User: A histidine sits on a helix in the site I'm studying, on a NIPSNAP domain-containing protein from Bradyrhizobium. What does this surface want from an 89-residue minibinder?

Target: MAVVVQYVVKPNPGGDLAGILELAKESAGLWRKHGGKPRFWSVAVGEAGNFVFSVNFETFSAYGAAVDKLNADPAFHTWQAKRLKAGLTTLVRANMAIEIEL

Starting binder: GISVNLNIYEDGTIFLQIMIPKRESGKSEEYKEAIGIIKKDGTLEVNVSEEEDKEIVKEKFVRFVNEAKNEEEARKLAQEIAEELYREL

This is the structural model for those sequences.
Amino acid sequence: MAVVVQYVVKPNPGGDLAGILELAKESAGLWRKHGGKPRFWSVAVGEAGNFVFSVNFETFSAYGAAVDKLNADPAFHTWQAKRLKAGLTTLVRANMAIEIEL
Amino acid sequence: GISVNLNIYEDGTIFLQIMIPKRESGKSEEYKEAIGIIKKDGTLEVNVSEEEDKEIVKEKFVRFVNEAKNEEEARKLAQEIAEELYREL
């Protein structure tokens, strides 16, 4: 069963889109390093202006292994500190969804 | 709920991340976040999601640095600090 983890974020006042993209690219590299397939989305309808950072995995086990590896990876924690210090976005919600095969 | 992530690296660097839910929320997914990085030389870097919280968070993280003597005590103290921050912030 495939899974997707999703982080919905709102840009904070100041409008540093280039900084948001840089942080997203760095995060994507870290998730990809540990087996995820990241994508970055601009919300066009609904909460327009927000972004979604999503990561796909083929199985629960692959997701679990990736999370364990990220938590042990100092580069991921350096990125977390960088993201927080930059203050460019606010986390709106985080979800993990499980594929229902049609 | 309260999330505590404590990692101790081979070079002696400690990463402590605390996430606590905002109490005023009709949206249970909104959090305050604090990250402390403690280097082997004893320097402490503190980052917070809400700047007004920084001095309280720093005080708690200084206590963590001074009192945690081994990994087991560090994990217990990190949890205690997270619960204190949830009550105080």
């Amino acid at each position: 069963m495939a899974v997707v983890v999703q982080y919905v974020v709102k840009p904070n006042p100041g409008g540093d889109l280039a900084g948001i993209l840089e942080l997203a690219k760095e995060s994507a590299g870290l998730w990809r390093k540990h087996g995820g397939k990241p994508r970055f989305w601009s919300v066009a309808v609904g909460e327009a202006g927000n972004f979604v950072f999503s990561v796909n995995f083929e199985t629960f086990s692959a997701y679990g292994a990736a999370v364990d590896k990220l938590n042990a990876d100092p580069a991921f924690h350096t990125w977390q500190a960088k993201r927080l210090k930059a203050g460019l976005t606010t986390l709106v919600r985080a979800n993990m969804a499980i594929e229902i095969e049609l | 709920g309260i999330s505590v992530n404590l990692n101790i690296y081979e070079d002696g660097t400690i990463f402590l991340q605390i996430m606590i839910p905002k109490r005023e929320s009709g949206k249970s997914e909104e959090y305050k976040e604090a990250i402390g990085i403690i280097k082997k030389d004893g320097t402490l870097e503190v980052n917070v999601s809400e700047e007004e919280d920084k001095e309280i968070v720093k005080e708690k993280f200084v206590r963590f640095v001074n009192e945690a003597k081994n990994e087991e005590e560090a994990r217990k103290l990190a949890q205690e600090i997270a619960e204190e921050l949830y009550r105080e912030l």

Model: Every structure and binding outcome here is computed rather than measured. Each round mutates the incumbent, the best binder so far. Initially that is the starting design, which has no reliable docked pose.

User: Is Ile37Val, in binder strand 3, predicted to leave the target more firmly bound?

Model: No, predicted binding is about as firm, so Ile37 stays. Neither version docks convincingly, leaving no contacts to interpret.

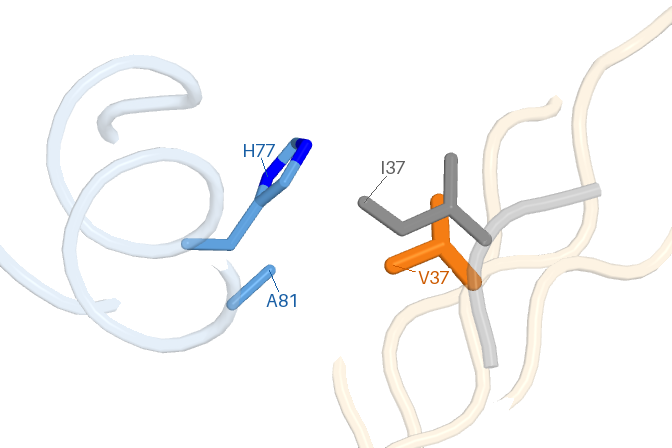
Ile37Val is shown with the old side chain gray, the new one orange, and target His77 and Ala81 blue. Here and below, any dashes link polar atoms that lie close in one sampled model; the text counts only contacts that most of the models share.

User: Is modelled binding enhanced by Phe15Leu, in strand 2?

Model: No, it is predicted to diminish, and Phe15 stays. With both poses uncertain, contacts cannot explain why.

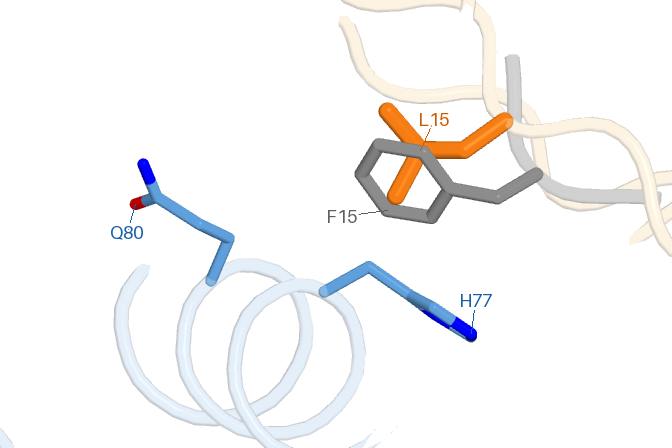
Phe15Leu appears with target His77 and Gln80.

User: Does Gln17His with Asn47Tyr, in strands 2 and 4, outperform the incumbent?

Model: Yes, it outperforms in the prediction and becomes the incumbent. A credible pose emerges: binder Tyr47 rests against target Ala81, Leu84 and Lys85, while binder His17 grazes target Gln80 and Arg83. The tyrosine ring plausibly covers a nonpolar patch of helix that asparagine cannot, but neither mutation can be credited alone.

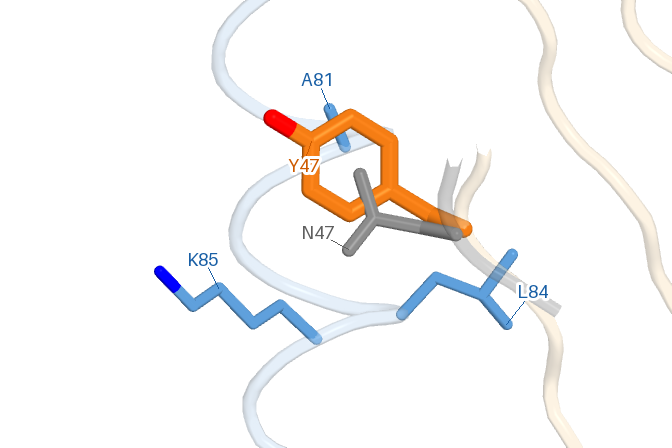
Asn47Tyr appears with target Ala81, Leu84 and Lys85.

User: Is Asn5Glu with Glu33Phe and Ala34Glu predicted to bind worse? Binder Asn5, in strand 1, hydrogen-bonds to target Asn71. In strand 3, Glu33 pairs with target Arg83 and contacts target Leu84, which Ala34 brushes.

Model: Yes, far worse by prediction, with no dependable pose. Losing a salt bridge and altering a hydrogen-bond partner could both contribute, though the effects are inseparable.

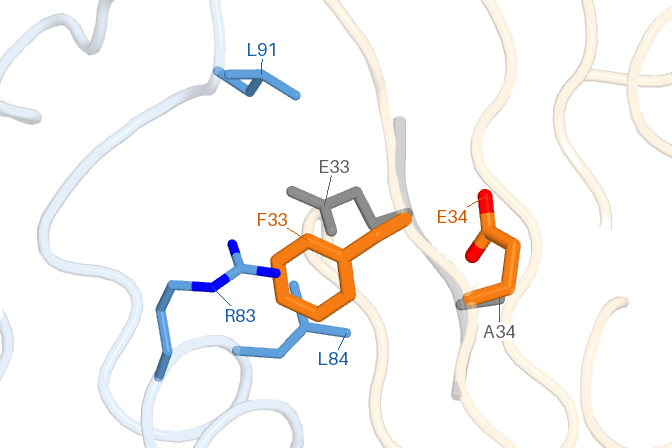
Glu33Phe and Ala34Glu are laid onto the earlier pose, with target Arg83, Leu84 and Leu91.

User: I'm curious whether Tyr9Glu with His17Asn is expected to grip more firmly. Binder Tyr9, in strand 1, lies against target Pro74 and His77, hydrogen-bonding to the latter; His17 skims target Gln80 and Arg83.

Model: No, the modelled grip is far weaker, and docking becomes uncertain. Glutamate probably substitutes poorly for a ring lying against other rings, although the change at 17 may also matter.

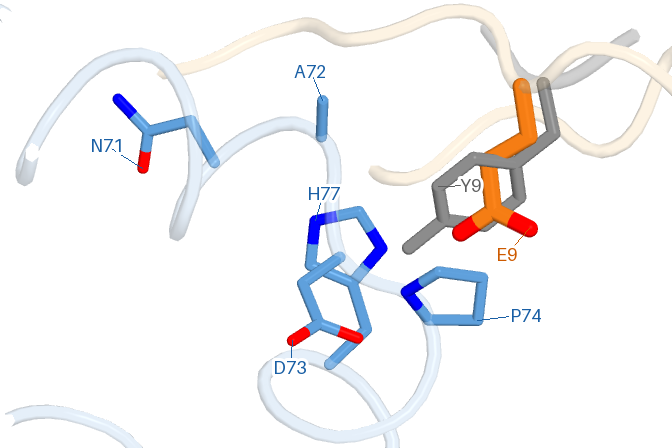
Tyr9Glu appears with target Asn71, Ala72, Asp73, Pro74 and His77.

User: Does His17Glu alone, at that light contact with target Gln80 and Arg83, enhance computed binding?

Model: No, predicted binding is greatly diminished, and no clear pose remains. A nearby arginine evidently doesn't guarantee that an acid fits. Repulsion from binder Glu33, already paired with that arginine, is conceivable, but the histidine's slight contacts don't explain so large a loss.

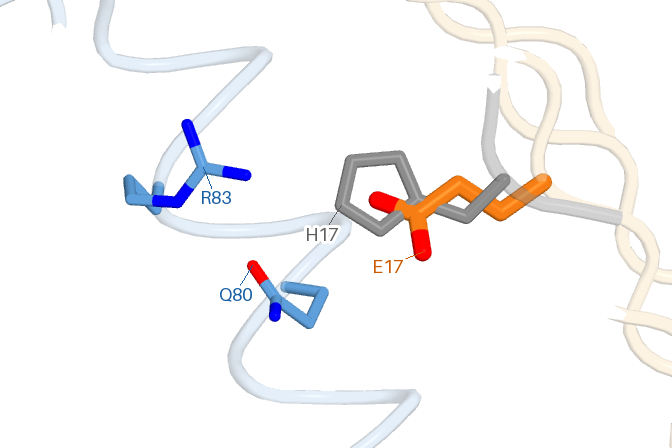
His17Glu appears with target Gln80 and Arg83.

User: Binder Glu50 sits in a loop without lasting target contact. Does Glu50Asp beat the incumbent?

Model: No, they are predicted to perform alike, so Glu50 stays. Aspartate keeps the charge and likewise doesn't engage the target.

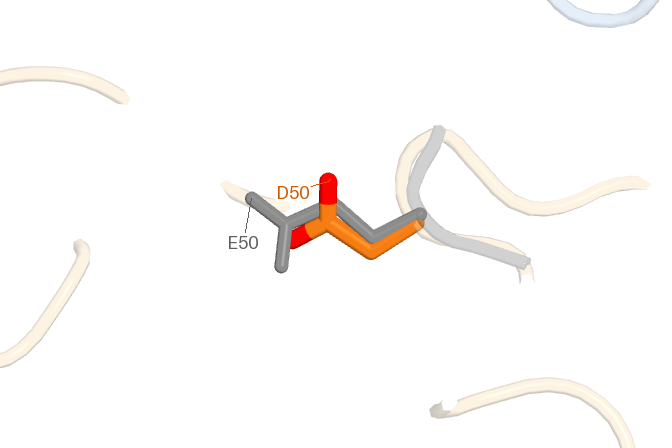
Glu50Asp is shown with no target residue near enough to draw.

User: Is Glu30Val with Ser49Asn, both in loops, expected to bind worse? Binder Glu30 forms a salt bridge with target Lys10 and contacts target Thr90; Ser49 just reaches target Leu84.

Model: No, about equally in the prediction, and the incumbent stands. Binder Val30 only grazes target Thr90, Leu91 and Val92, and target Leu91 loses its packing with binder Met19 and its backbone hydrogen bond with binder Tyr31. However, binder Asn49 settles against target Leu84, and binder Asn7 trades packing on target Asn71 for a hydrogen bond to its backbone. Gains and losses may cancel.

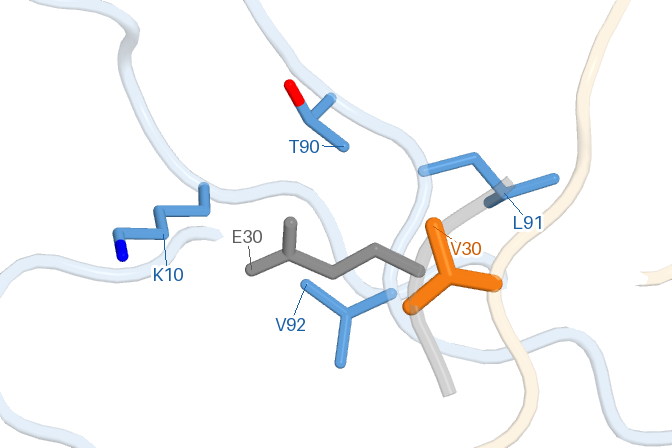
Glu30Val appears with target Lys10, Thr90, Leu91 and Val92.

User: Are Phe15His, His17Glu and Ala34Ile together predicted to hold the target more firmly? Binder Phe15 leans on target His77, His17 brushes target Gln80 and Arg83, and Ala34 skims target Leu84.

Model: No, far less firmly as modelled, without a trustworthy pose. His17Glu is already very damaging alone, so this says little about the other two.

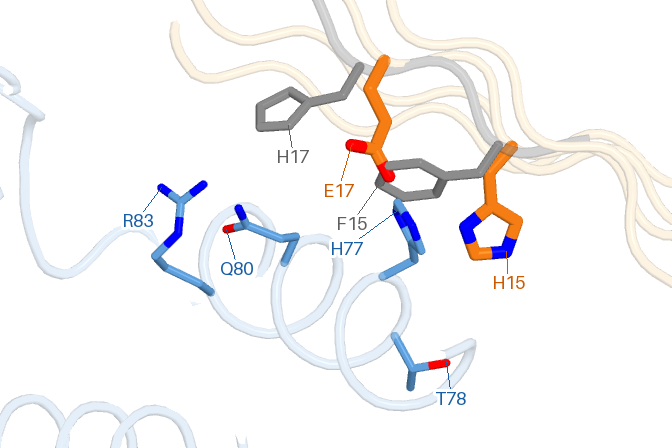
Phe15His and His17Glu appear with target His77, Thr78, Gln80 and Arg83.

User: Is predicted binding enhanced by Ile35Ser with Tyr47Asp? Binder Ile35, in strand 3, contacts target Gln80 and Leu84; Tyr47 covers target Ala81, Leu84 and Lys85.

Model: No, computed binding drops sharply, and the pose is unresolved. Both mutations put small polar groups where larger side chains cover target Leu84, probably stripping away hydrophobic packing.

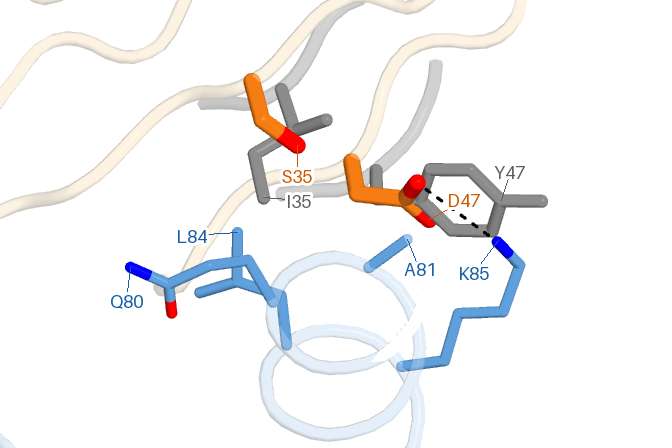
Tyr47Asp and Ile35Ser appear with target Gln80, Ala81, Leu84 and Lys85.

User: Does combining Tyr9Phe, Glu29Asp and Arg75Lys outperform the incumbent? Binder Tyr9 contacts target Pro74 and hydrogen-bonds to target His77, loop residue Glu29 grazes target Leu91, Val92 and Arg93, and Arg75, in binder helix 2, has no steady target partner.

Model: Yes, it is predicted to outperform, and all three carry forward. Binder Phe9 lies against target Ala72, Asp73, Pro74 and His77, while Asp29 and Lys75 behave like their predecessors. Binder Ile35 gains target Ala81, and binder Asn7 loses its packing on target Asn71. The ring at 9 seems to matter more than its hydroxyl, though no mutation is isolated.

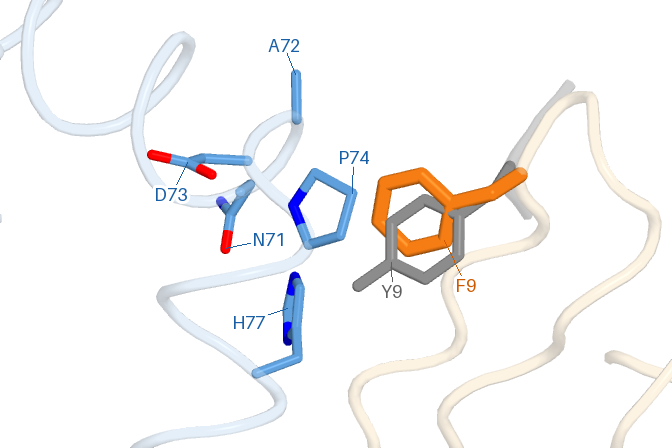
Tyr9Phe appears with target Asn71, Ala72, Asp73, Pro74 and His77.

User: Is Phe15Gln, replacing the ring against target His77, expected to bind worse?

Model: Yes, predicted binding is far worse, and docking turns unreliable. A flexible amide presumably cannot replace the broad, flat face that phenylalanine offers histidine.

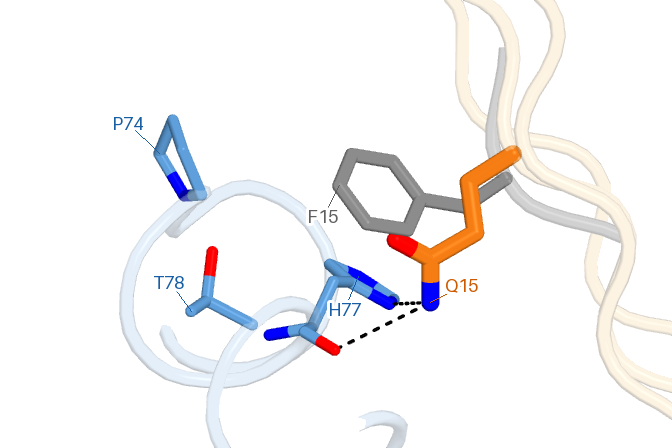
Phe15Gln appears with target Pro74, His77 and Thr78.

User: Binder Ile35 now touches target Gln80, Ala81 and Leu84. I wonder whether Ile35Val gives a firmer modelled hold.

Model: Yes, the predicted hold is firmer, making this the incumbent. Valine keeps those partners, while binder Asn7 regains target Asn71 and binder Glu33 reaches target Leu91. A smaller branched, nonpolar side chain may let the sheet sit closer.

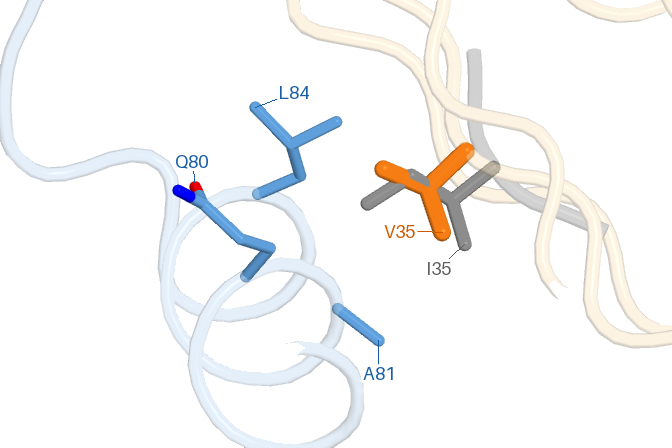
Ile35Val appears with target Gln80, Ala81 and Leu84.

User: Binder Met19, in strand 2, rests on target Leu91. Does Met19Ala enhance predicted binding?

Model: Yes, modelled binding is enhanced, and Ala19 is kept. It makes no lasting target contact, and binder Asn7 again loses target Asn71, so the contacts don't explain the gain. Relief of crowding is one possibility.

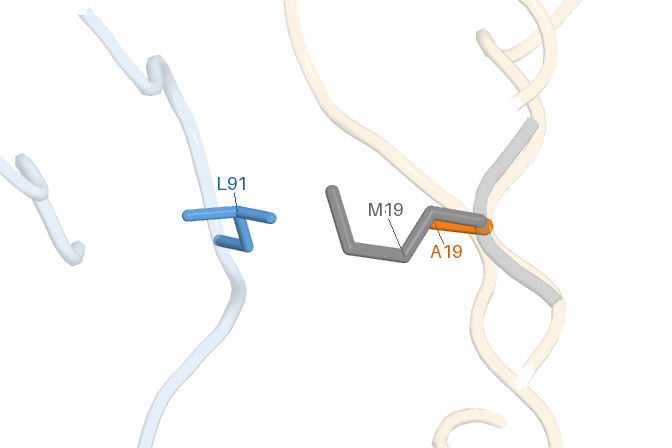
Met19Ala appears with target Leu91.

User: Does Phe9Tyr with His17Asn and Val35Ile outdo the incumbent? Binder Phe9 contacts target Ala72, Pro74 and His77, His17 now presses on target Gln80, and Val35 meets target Gln80, Ala81 and Leu84.

Model: No, it underperforms badly in the prediction, with no convincing pose. Tyr9 and Ile35 both occur in earlier docked designs, which casts suspicion on His17Asn without isolating it.

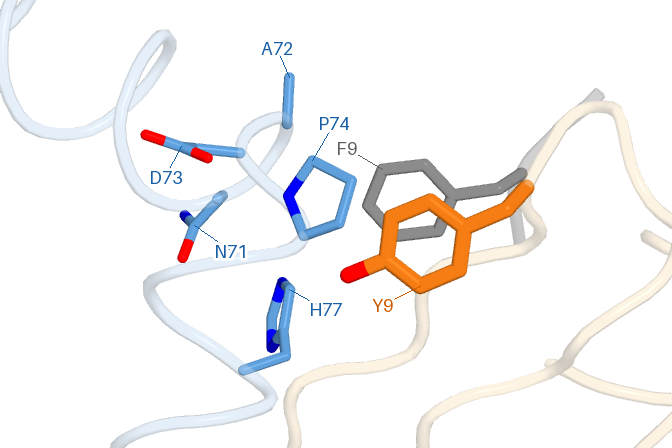
Phe9Tyr appears with target Asn71, Ala72, Asp73, Pro74 and His77.

User: Binder Thr43, in strand 4, has no persistent target contact. Is Thr43Ser predicted to bind worse?

Model: No, it is expected to bind about equally, so Thr43 stays. Serine also remains out of the interface, which probably explains the indifference.

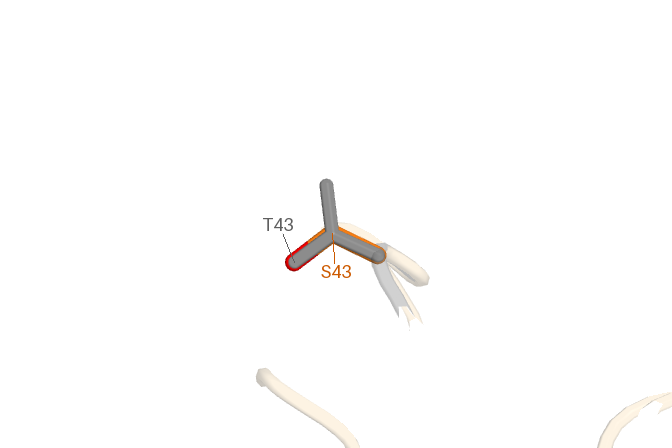
Thr43Ser is shown with no target residue close enough to draw.

User: Which design is best overall?

Model: The incumbent carrying Tyr9Phe, Gln17His, Met19Ala, Glu29Asp, Ile35Val, Asn47Tyr and Arg75Lys. It has a confidently modelled interface and is predicted to bind far better than the start.

Final binder: GISVNLNIFEDGTIFLHIAIPKRESGKSDEYKEAVGIIKKDGTLEVYVSEEEDKEIVKEKFVRFVNEAKNEEEAKKLAQEIAEELYREL

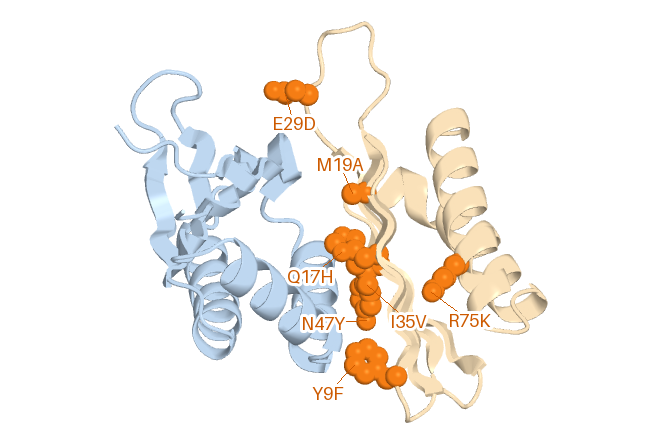
The whole final complex shows the target pale blue, the binder pale orange, and side chains differing from the start as orange spheres.

User: So what does this target want?

Model: The predictions favor a sheet laid against the target's helical surface. Aromatic rings at binder positions 9 and 15 meet target His77, alongside binder Asn7. Compact, nonpolar Val35 and aromatic Tyr47 on the binder cover target Ala81 and Leu84. Binder His17 sits on target Gln80, and every variant replacing it fares far worse. At binder position 19, alanine is favored over methionine.

Polar contacts surround this packing. Binder Glu33, Glu30 and Asp29 pair with target Arg83, Lys10 and Arg93 respectively, binder Asn5 hydrogen-bonds to target Asn71, and binder Tyr31 bonds backbone to backbone with target Leu91. The Glu30 and Tyr31 bonds appear negotiable when other contacts form.

The predictions disfavor glutamine or leucine at binder position 15 and glutamate at 17. On the weaker evidence of combined mutations, they also discourage small polar or acidic residues at 9, 35 and 47, and disturbing Asn5, Glu33 and Ala34 together. Conservative swaps away from the interface, tried alone, bring no predicted gain.